A histidine sits in a loop of the target, a bacterial MaoC family dehydratase, offering a ring that can both pack and form hydrogen bonds. Nearby, a helix presents small alanines among larger side chains, and short stretches of strand complete the site. Facing them is an 80-residue minibinder. The structures and the effects on binding are all computational predictions, not experimental measurements.

Target sequence: MTESSLGVKVGDRAEFEKAVSAEDIALFAQVTGDTNPLHHDADYAAKTRFGQCIAHGMLSAGFISAALGTKLAPSCCVVYLSQNLRFLRPVKIGDTIKAVAEVKGIEPEKRMATIETDCFNQNGEAVVKGEAVVLLDPVT

Starting binder: GRRLRAYAISSRRRQGHGLWEYYAIERAEDPSSPLRLFVLVSRGSRSLTLKKRYPPDADLDAIKREAEAARDALAAELLR

Computed backbone of the complex, before any changes:
């Protein structure tokens, strides 16, 4: 297997962008069970250092997964092997978050790629930084 | 990109029932976009939701009253 036969090369980028709604946060809380009132209870959140509800940090990880799974390698099933994350800035209700995935390395014989995975808000500020390792499993 | 603006968020837990009761009213920054109501009521793994859209200039206090009525109706359904 070579880089070209996997359909991915070092420097390839994929993006996923979404405005984070109060609806998204409520649904994420329900589906994951993370009902920490910081994310959905305005009276509680007002008493915290954040002063208002913020999105779950892991919601942004979901946008990284969308970029990897649906945008980066259309000819492959992209399978997560590992993900590290640093949460640098809170995400407020209404913020637009852009996840950016950039291929930093490929091991073609193992069909593995190392991918820089970052999220930025509408002001271009990094809210999440991280790195993924994925399996690139060709389909058809 | 595009931003949303939250106009109202309500969240409460009713202890003893295991209910989480929630609603939000939001709109995209484009002033011609509809106001969007989302209501969620859950009890453990069960949940009910309601979504509605309103004209961009709809009366926010009227939407809040409708949201509260919907929230209460969905909660009653889950407690049956």

Each step is compared with the reference, the best design so far, which is initially the starting binder.

What does R2P do in the binder's N-terminal loop? It ranks about the same, and the reference stays. Binder R2 hydrogen-bonds to target T96 through its backbone, and proline keeps that bond, while binder G1 adds one to the same threonine. The arginine side chain therefore seems to contribute little.

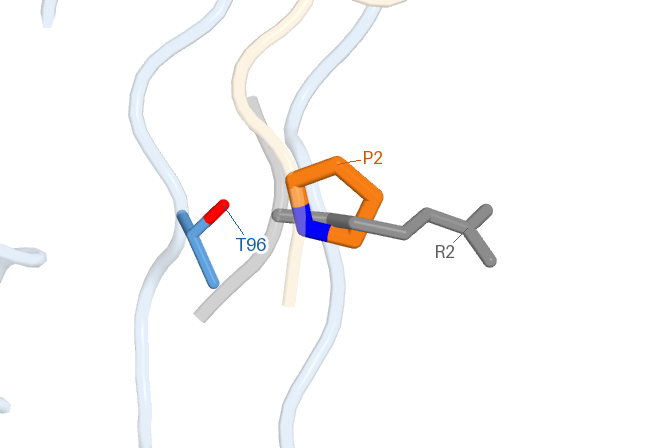
R2P near target T96, with the old side chain in gray, the new one in orange and the target in blue. Each close-up shows one of several predicted models, with close polar atoms joined by dashes; some don't hold up in repeat predictions, and the text doesn't count them.

How does R3Q+L4M fare, where that loop enters the first strand? The ranking hardly moves, so neither mutation is kept. Glutamine gives up the salt bridge to target D95 but stays against Q122 and also touches G94. Methionine loses leucine's packing with target A19 and S21 while retaining the backbone hydrogen bond to G94. These changes may be minor, or they may offset each other.

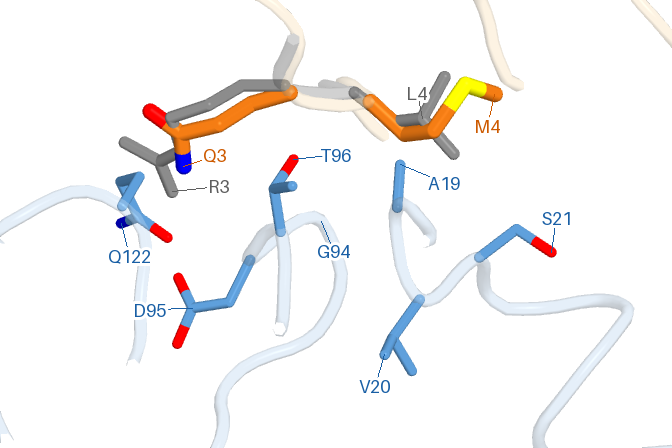
R3Q+L4M beside target A19, S21, G94, D95 and Q122.

What follows from K51R, which exchanges one positive side chain for another in the fourth strand? It is predicted to strengthen binding, and the variant becomes the reference. Both residues form a salt bridge with target E23, though arginine's flat guanidinium group may pair better with the carboxylate. The contacts alone do not explain the gain, since the model loses lysine's packing, the salt bridge from binder R3 to target D95, and the backbone bond from binder L4 to target G94.

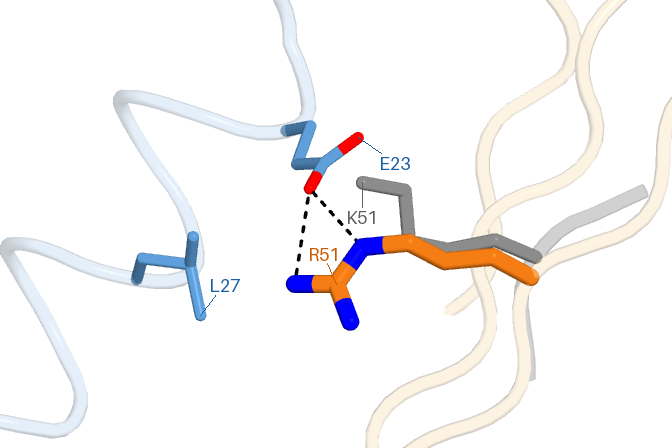
K51R with target E23 and L27.

Suppose the third and fourth strands change together, with F38N+R51A? The result is a large predicted loss, and the pair is dropped. In the reference, binder F38 lies against target E23 and L27 while binder R51 pairs with the charge of E23. The variant cannot be placed reliably on the target. It removes both a nonpolar surface and a charge, and this step cannot separate their effects.

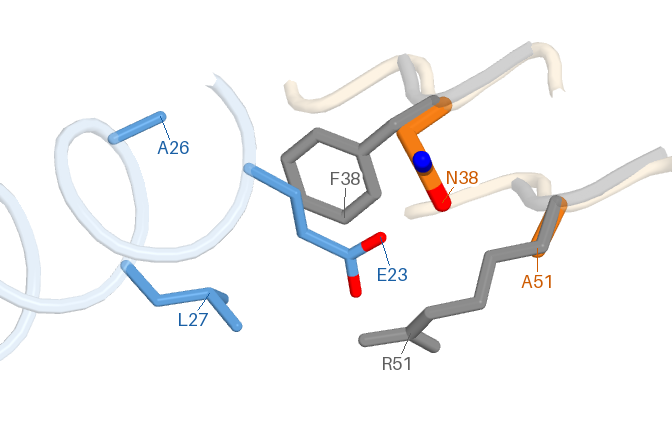
F38N+R51A laid onto the earlier design's pose, with target E23, A26 and L27.

Where does R2P+W20F rank? Far worse, so the reference stands. Binder W20, in the second strand, spans target A26, A29 and Q30 on the helix and reaches T35 and H40 beyond it. With the two mutations, no dependable binding arrangement emerges. Because R2P alone makes little difference in the starting binder, suspicion falls on phenylalanine, which is smaller than tryptophan and lacks its ring NH.

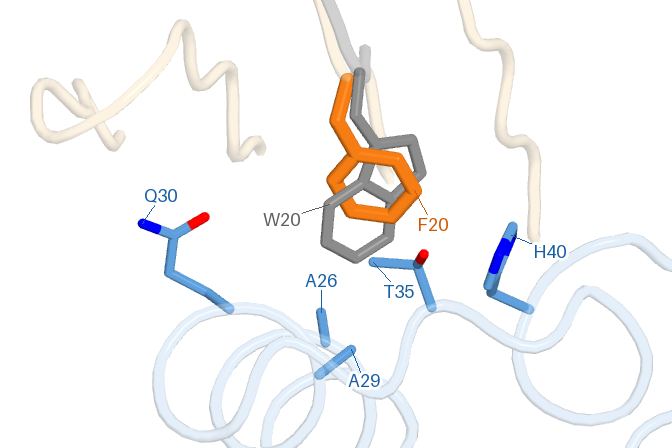
W20F among target A26, A29, Q30, T35 and H40.

What is the effect of S47T, which adds a methyl group in the fourth strand? The calculation is indifferent, and serine stays. Serine only grazes target Q30, whereas threonine rests against it and forms a hydrogen bond. A new hydrogen bond need not improve a design, perhaps because both partners give up bonds to water to make it.

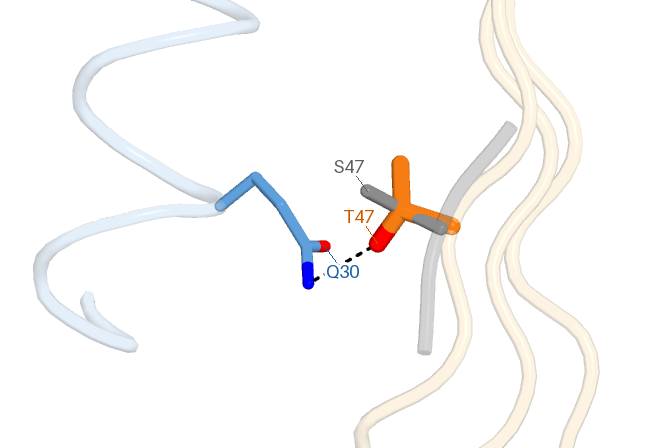
S47T next to target Q30.

How does the first strand take L4W? The calculation favors it, making this the new reference. Leucine at this point touches only target S21, while tryptophan covers A19 as well. Next door, binder R3 regains its salt bridge to target D95, and both packs against target G94 and hydrogen-bonds to its backbone. The broad ring plausibly helps by covering more surface and steadying the neighboring loop.

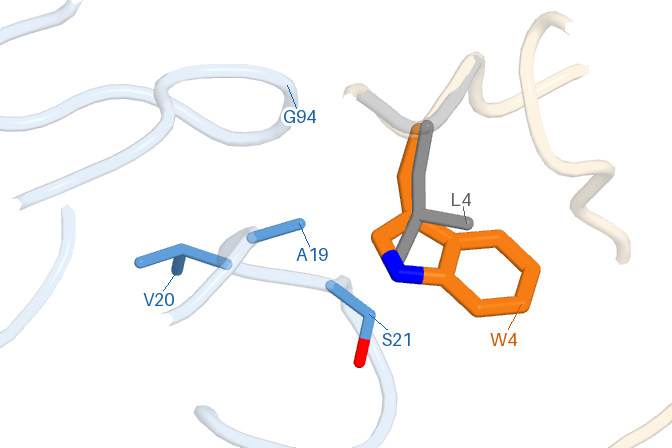
L4W with target A19, V20, S21 and G94.

What about F38V, in the third strand? It is predicted to weaken binding greatly and is set aside. Phenylalanine leans on target L27 and E23, but the valine variant finds no convincing position on the target. Valine is hydrophobic and well suited to strands, so the likely problem is reach: its short side chain may leave empty the space that the ring fills.

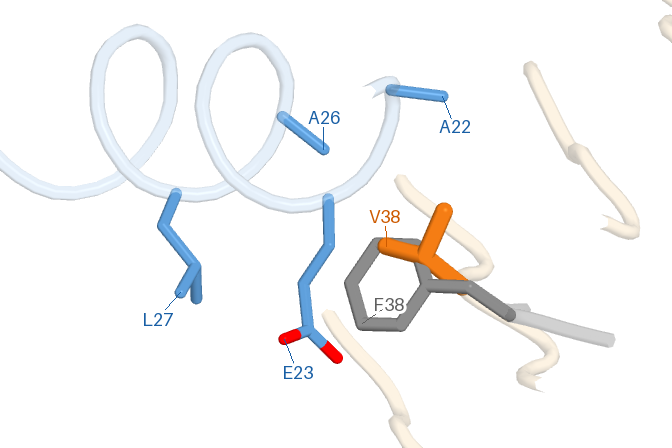
F38V facing target A22, E23, A26 and L27.

What happens when two binder serines become valines, in S11V+S47V? The pair is strongly disfavored by the calculation and is not carried forward. Binder S11 hydrogen-bonds to target H40 and touches D41, while binder S47 rests on target Q30. The variant's placement is too uncertain for new contacts to be read. Losing the hydroxyl beside the histidine is a plausible cause, although neither mutation is tested alone.

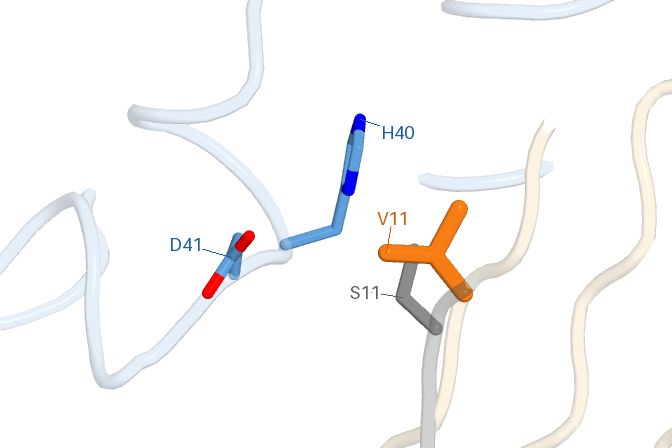
S11V beside target H40 and D41.

And I9W, in the first strand? It ranks far worse, so isoleucine remains. Isoleucine sits on target A22, whereas tryptophan leaves that alanine for target A42, C53 and I93. The binder's N-terminus also adjusts, with G1 gaining a backbone hydrogen bond to target E17 and R3 losing its packing against target G94. The ring may be too bulky for the original spot, and the contacts it finds elsewhere apparently do not compensate.

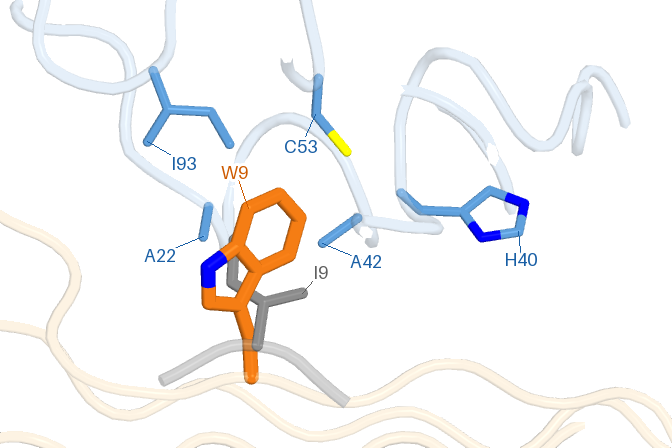
I9W with target A22, A42, C53 and I93.

What comes of removing a hydroxyl with S47A? There is no appreciable predicted change, and the reference holds. Alanine packs against target Q30 as serine does. Together with the threonine result, this suggests that binder position 47 accepts several small side chains and needs no hydrogen bond.

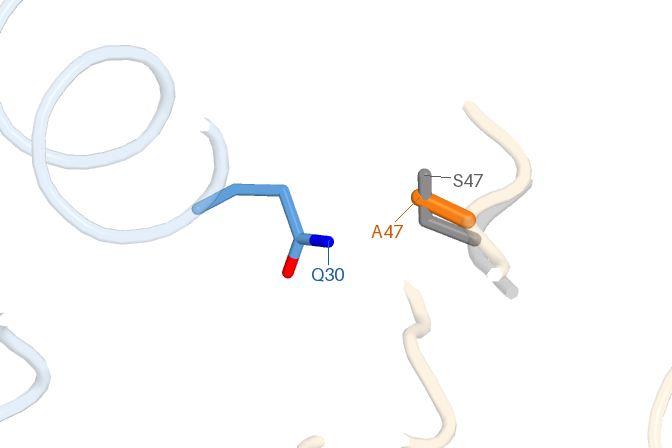
S47A next to target Q30.

What comes of adding a hydroxyl with A6S, in the first strand? This is predicted to diminish binding sharply, and alanine is retained. Alanine only brushes target I93, and serine makes no consistent contact with the target, so the contacts do not account for a loss this large. An effect on the binder's own structure is possible but remains a guess.

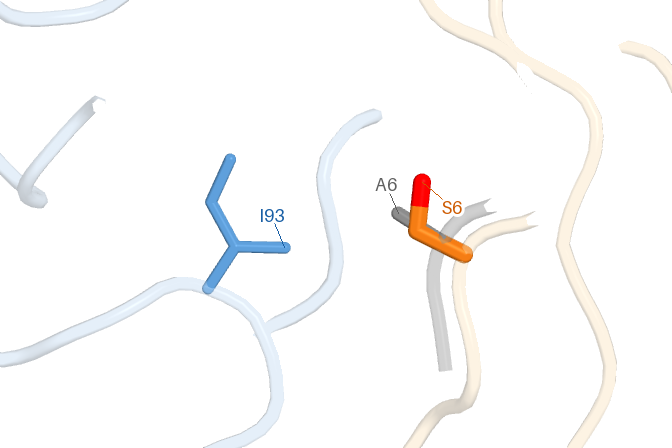
A6S near target I93.

How does the calculation judge W20V? As a large predicted loss, which leaves the reference in place. Here tryptophan covers the target patch from A26 to H40 and also hydrogen-bonds to that histidine. With valine, the model settles on no trustworthy complex. This mutation isolates binder position 20, and it agrees with the earlier phenylalanine variant in suggesting that the patch needs the full indole ring.

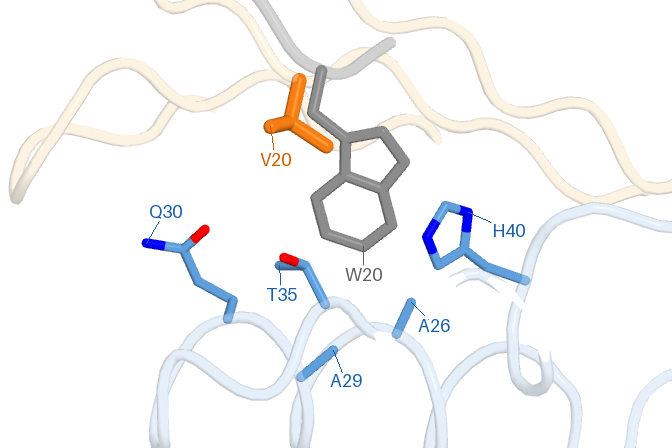
W20V among target A26, A29, Q30, T35 and H40.

Where does L40M, in the binder's third strand, leave the design? It ranks about level with the reference and is not adopted. Methionine lies against target A26 and Q30, just as leucine does. Elsewhere, binder G44 gains a backbone hydrogen bond to target Q30, and binder E26 is no longer close to the like charge of target E23. Either medium-sized nonpolar side chain seems adequate.

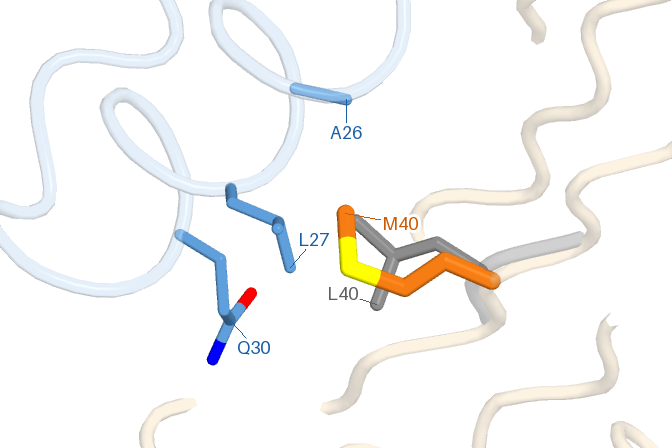
L40M with target A26, L27 and Q30.

What does R2P+E66D do, pairing the loop mutation with one in the binder's first helix? It ranks better, and both mutations pass into the reference. The backbone bond from binder position 2 to target T96 disappears, and proline makes only glancing contact with target A19. Neither glutamate nor aspartate at binder position 66 has a lasting contact with the target. The contacts offer no explanation, and since R2P alone is neutral in an earlier background and E66D is never tried alone, the credit stays with the pair.

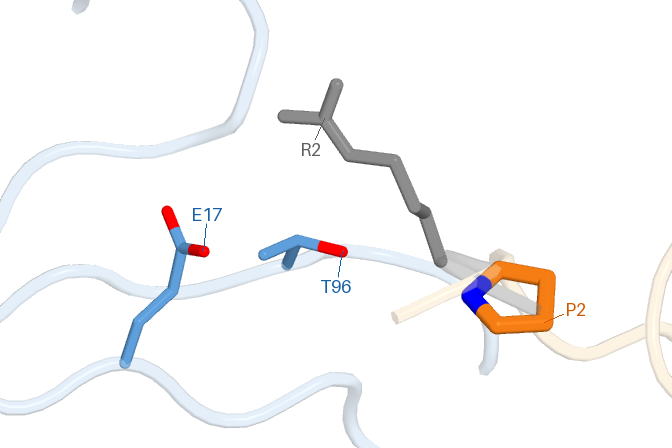
R2P with target E17 and T96.

What if E26Q removes a negative charge from the second strand? The calculation strongly disfavors it, so glutamate stays. Binder E26 lies near target E23, and one might expect neutralizing it to relieve repulsion. But it also packs against target S21 and A22 and hydrogen-bonds to the backbone of A22 and E23, and glutamine keeps only the bond to A22. The carboxylate probably caps the exposed NH groups at the start of the target helix, a role that would outweigh the nearby like charge.

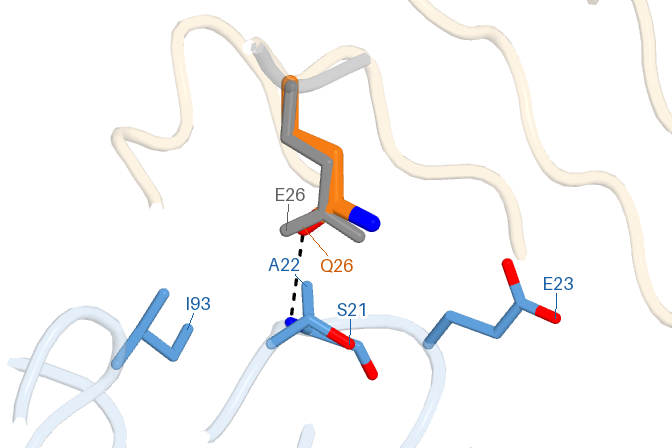
E26Q beside target S21, A22, E23 and I93.

And if a negative and a positive charge go together, in E26Q+R51N? This variant ranks far worse and is discarded. The binder's net charge is unchanged, but it lacks both the carboxylate that meets the target backbone and the arginine that pairs with target E23, and its position on the target is unresolved. Where the charges sit appears to matter more than their sum. Since E26Q alone is already a large predicted loss, the share due to R51N is unknown.

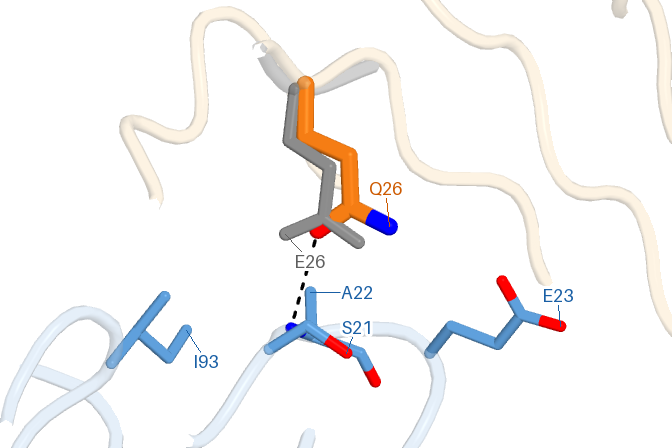
E26Q with target S21, A22, E23 and I93.

The best design overall carries R2P+L4W+K51R+E66D. It ranks far better than the starting binder, and its interface is predicted with confidence.

Final binder: GPRWRAYAISSRRRQGHGLWEYYAIERAEDPSSPLRLFVLVSRGSRSLTLRKRYPPDADLDAIKRDAEAARDALAAELLR

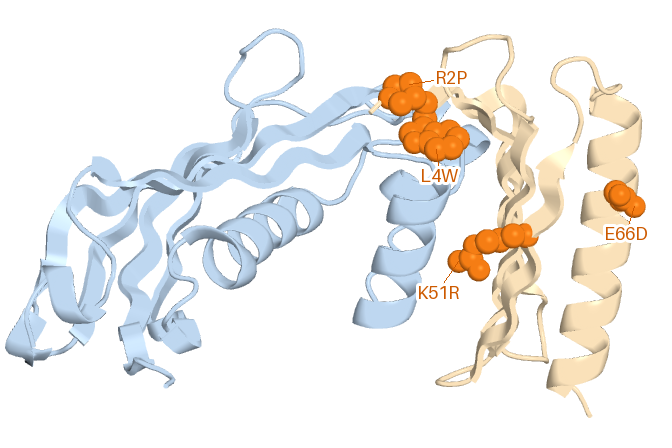
The whole final complex, with the target in pale blue, the binder in pale orange and the side chains that differ from the start as orange spheres.

What, then, does this target want from a binder? The predictions favor large aromatic side chains along the target helix: binder W20 across target A26, A29 and Q30 and out to T35 and H40, and binder F38 against target E23 and L27. They favor a carboxylate at binder position 26 to meet the backbone of target A22 and E23, and arginine at binder position 51 to pair with the side chain of E23. At the edge, they prefer tryptophan at binder position 4 over target A19 and S21. Binder S11 and Y22 also meet target H40 in the model, though the first is changed only in a pair and the second never.

There is some freedom at binder position 47, for serine, threonine or alanine, and at position 40, for leucine or methionine. The pair R2P+E66D is favored for reasons the contacts leave open. What the predictions advise against in the binder is shrinking W20 or F38, neutralizing E26, enlarging I9 to tryptophan, turning A6 into serine, or replacing S11 and S47 together with valine.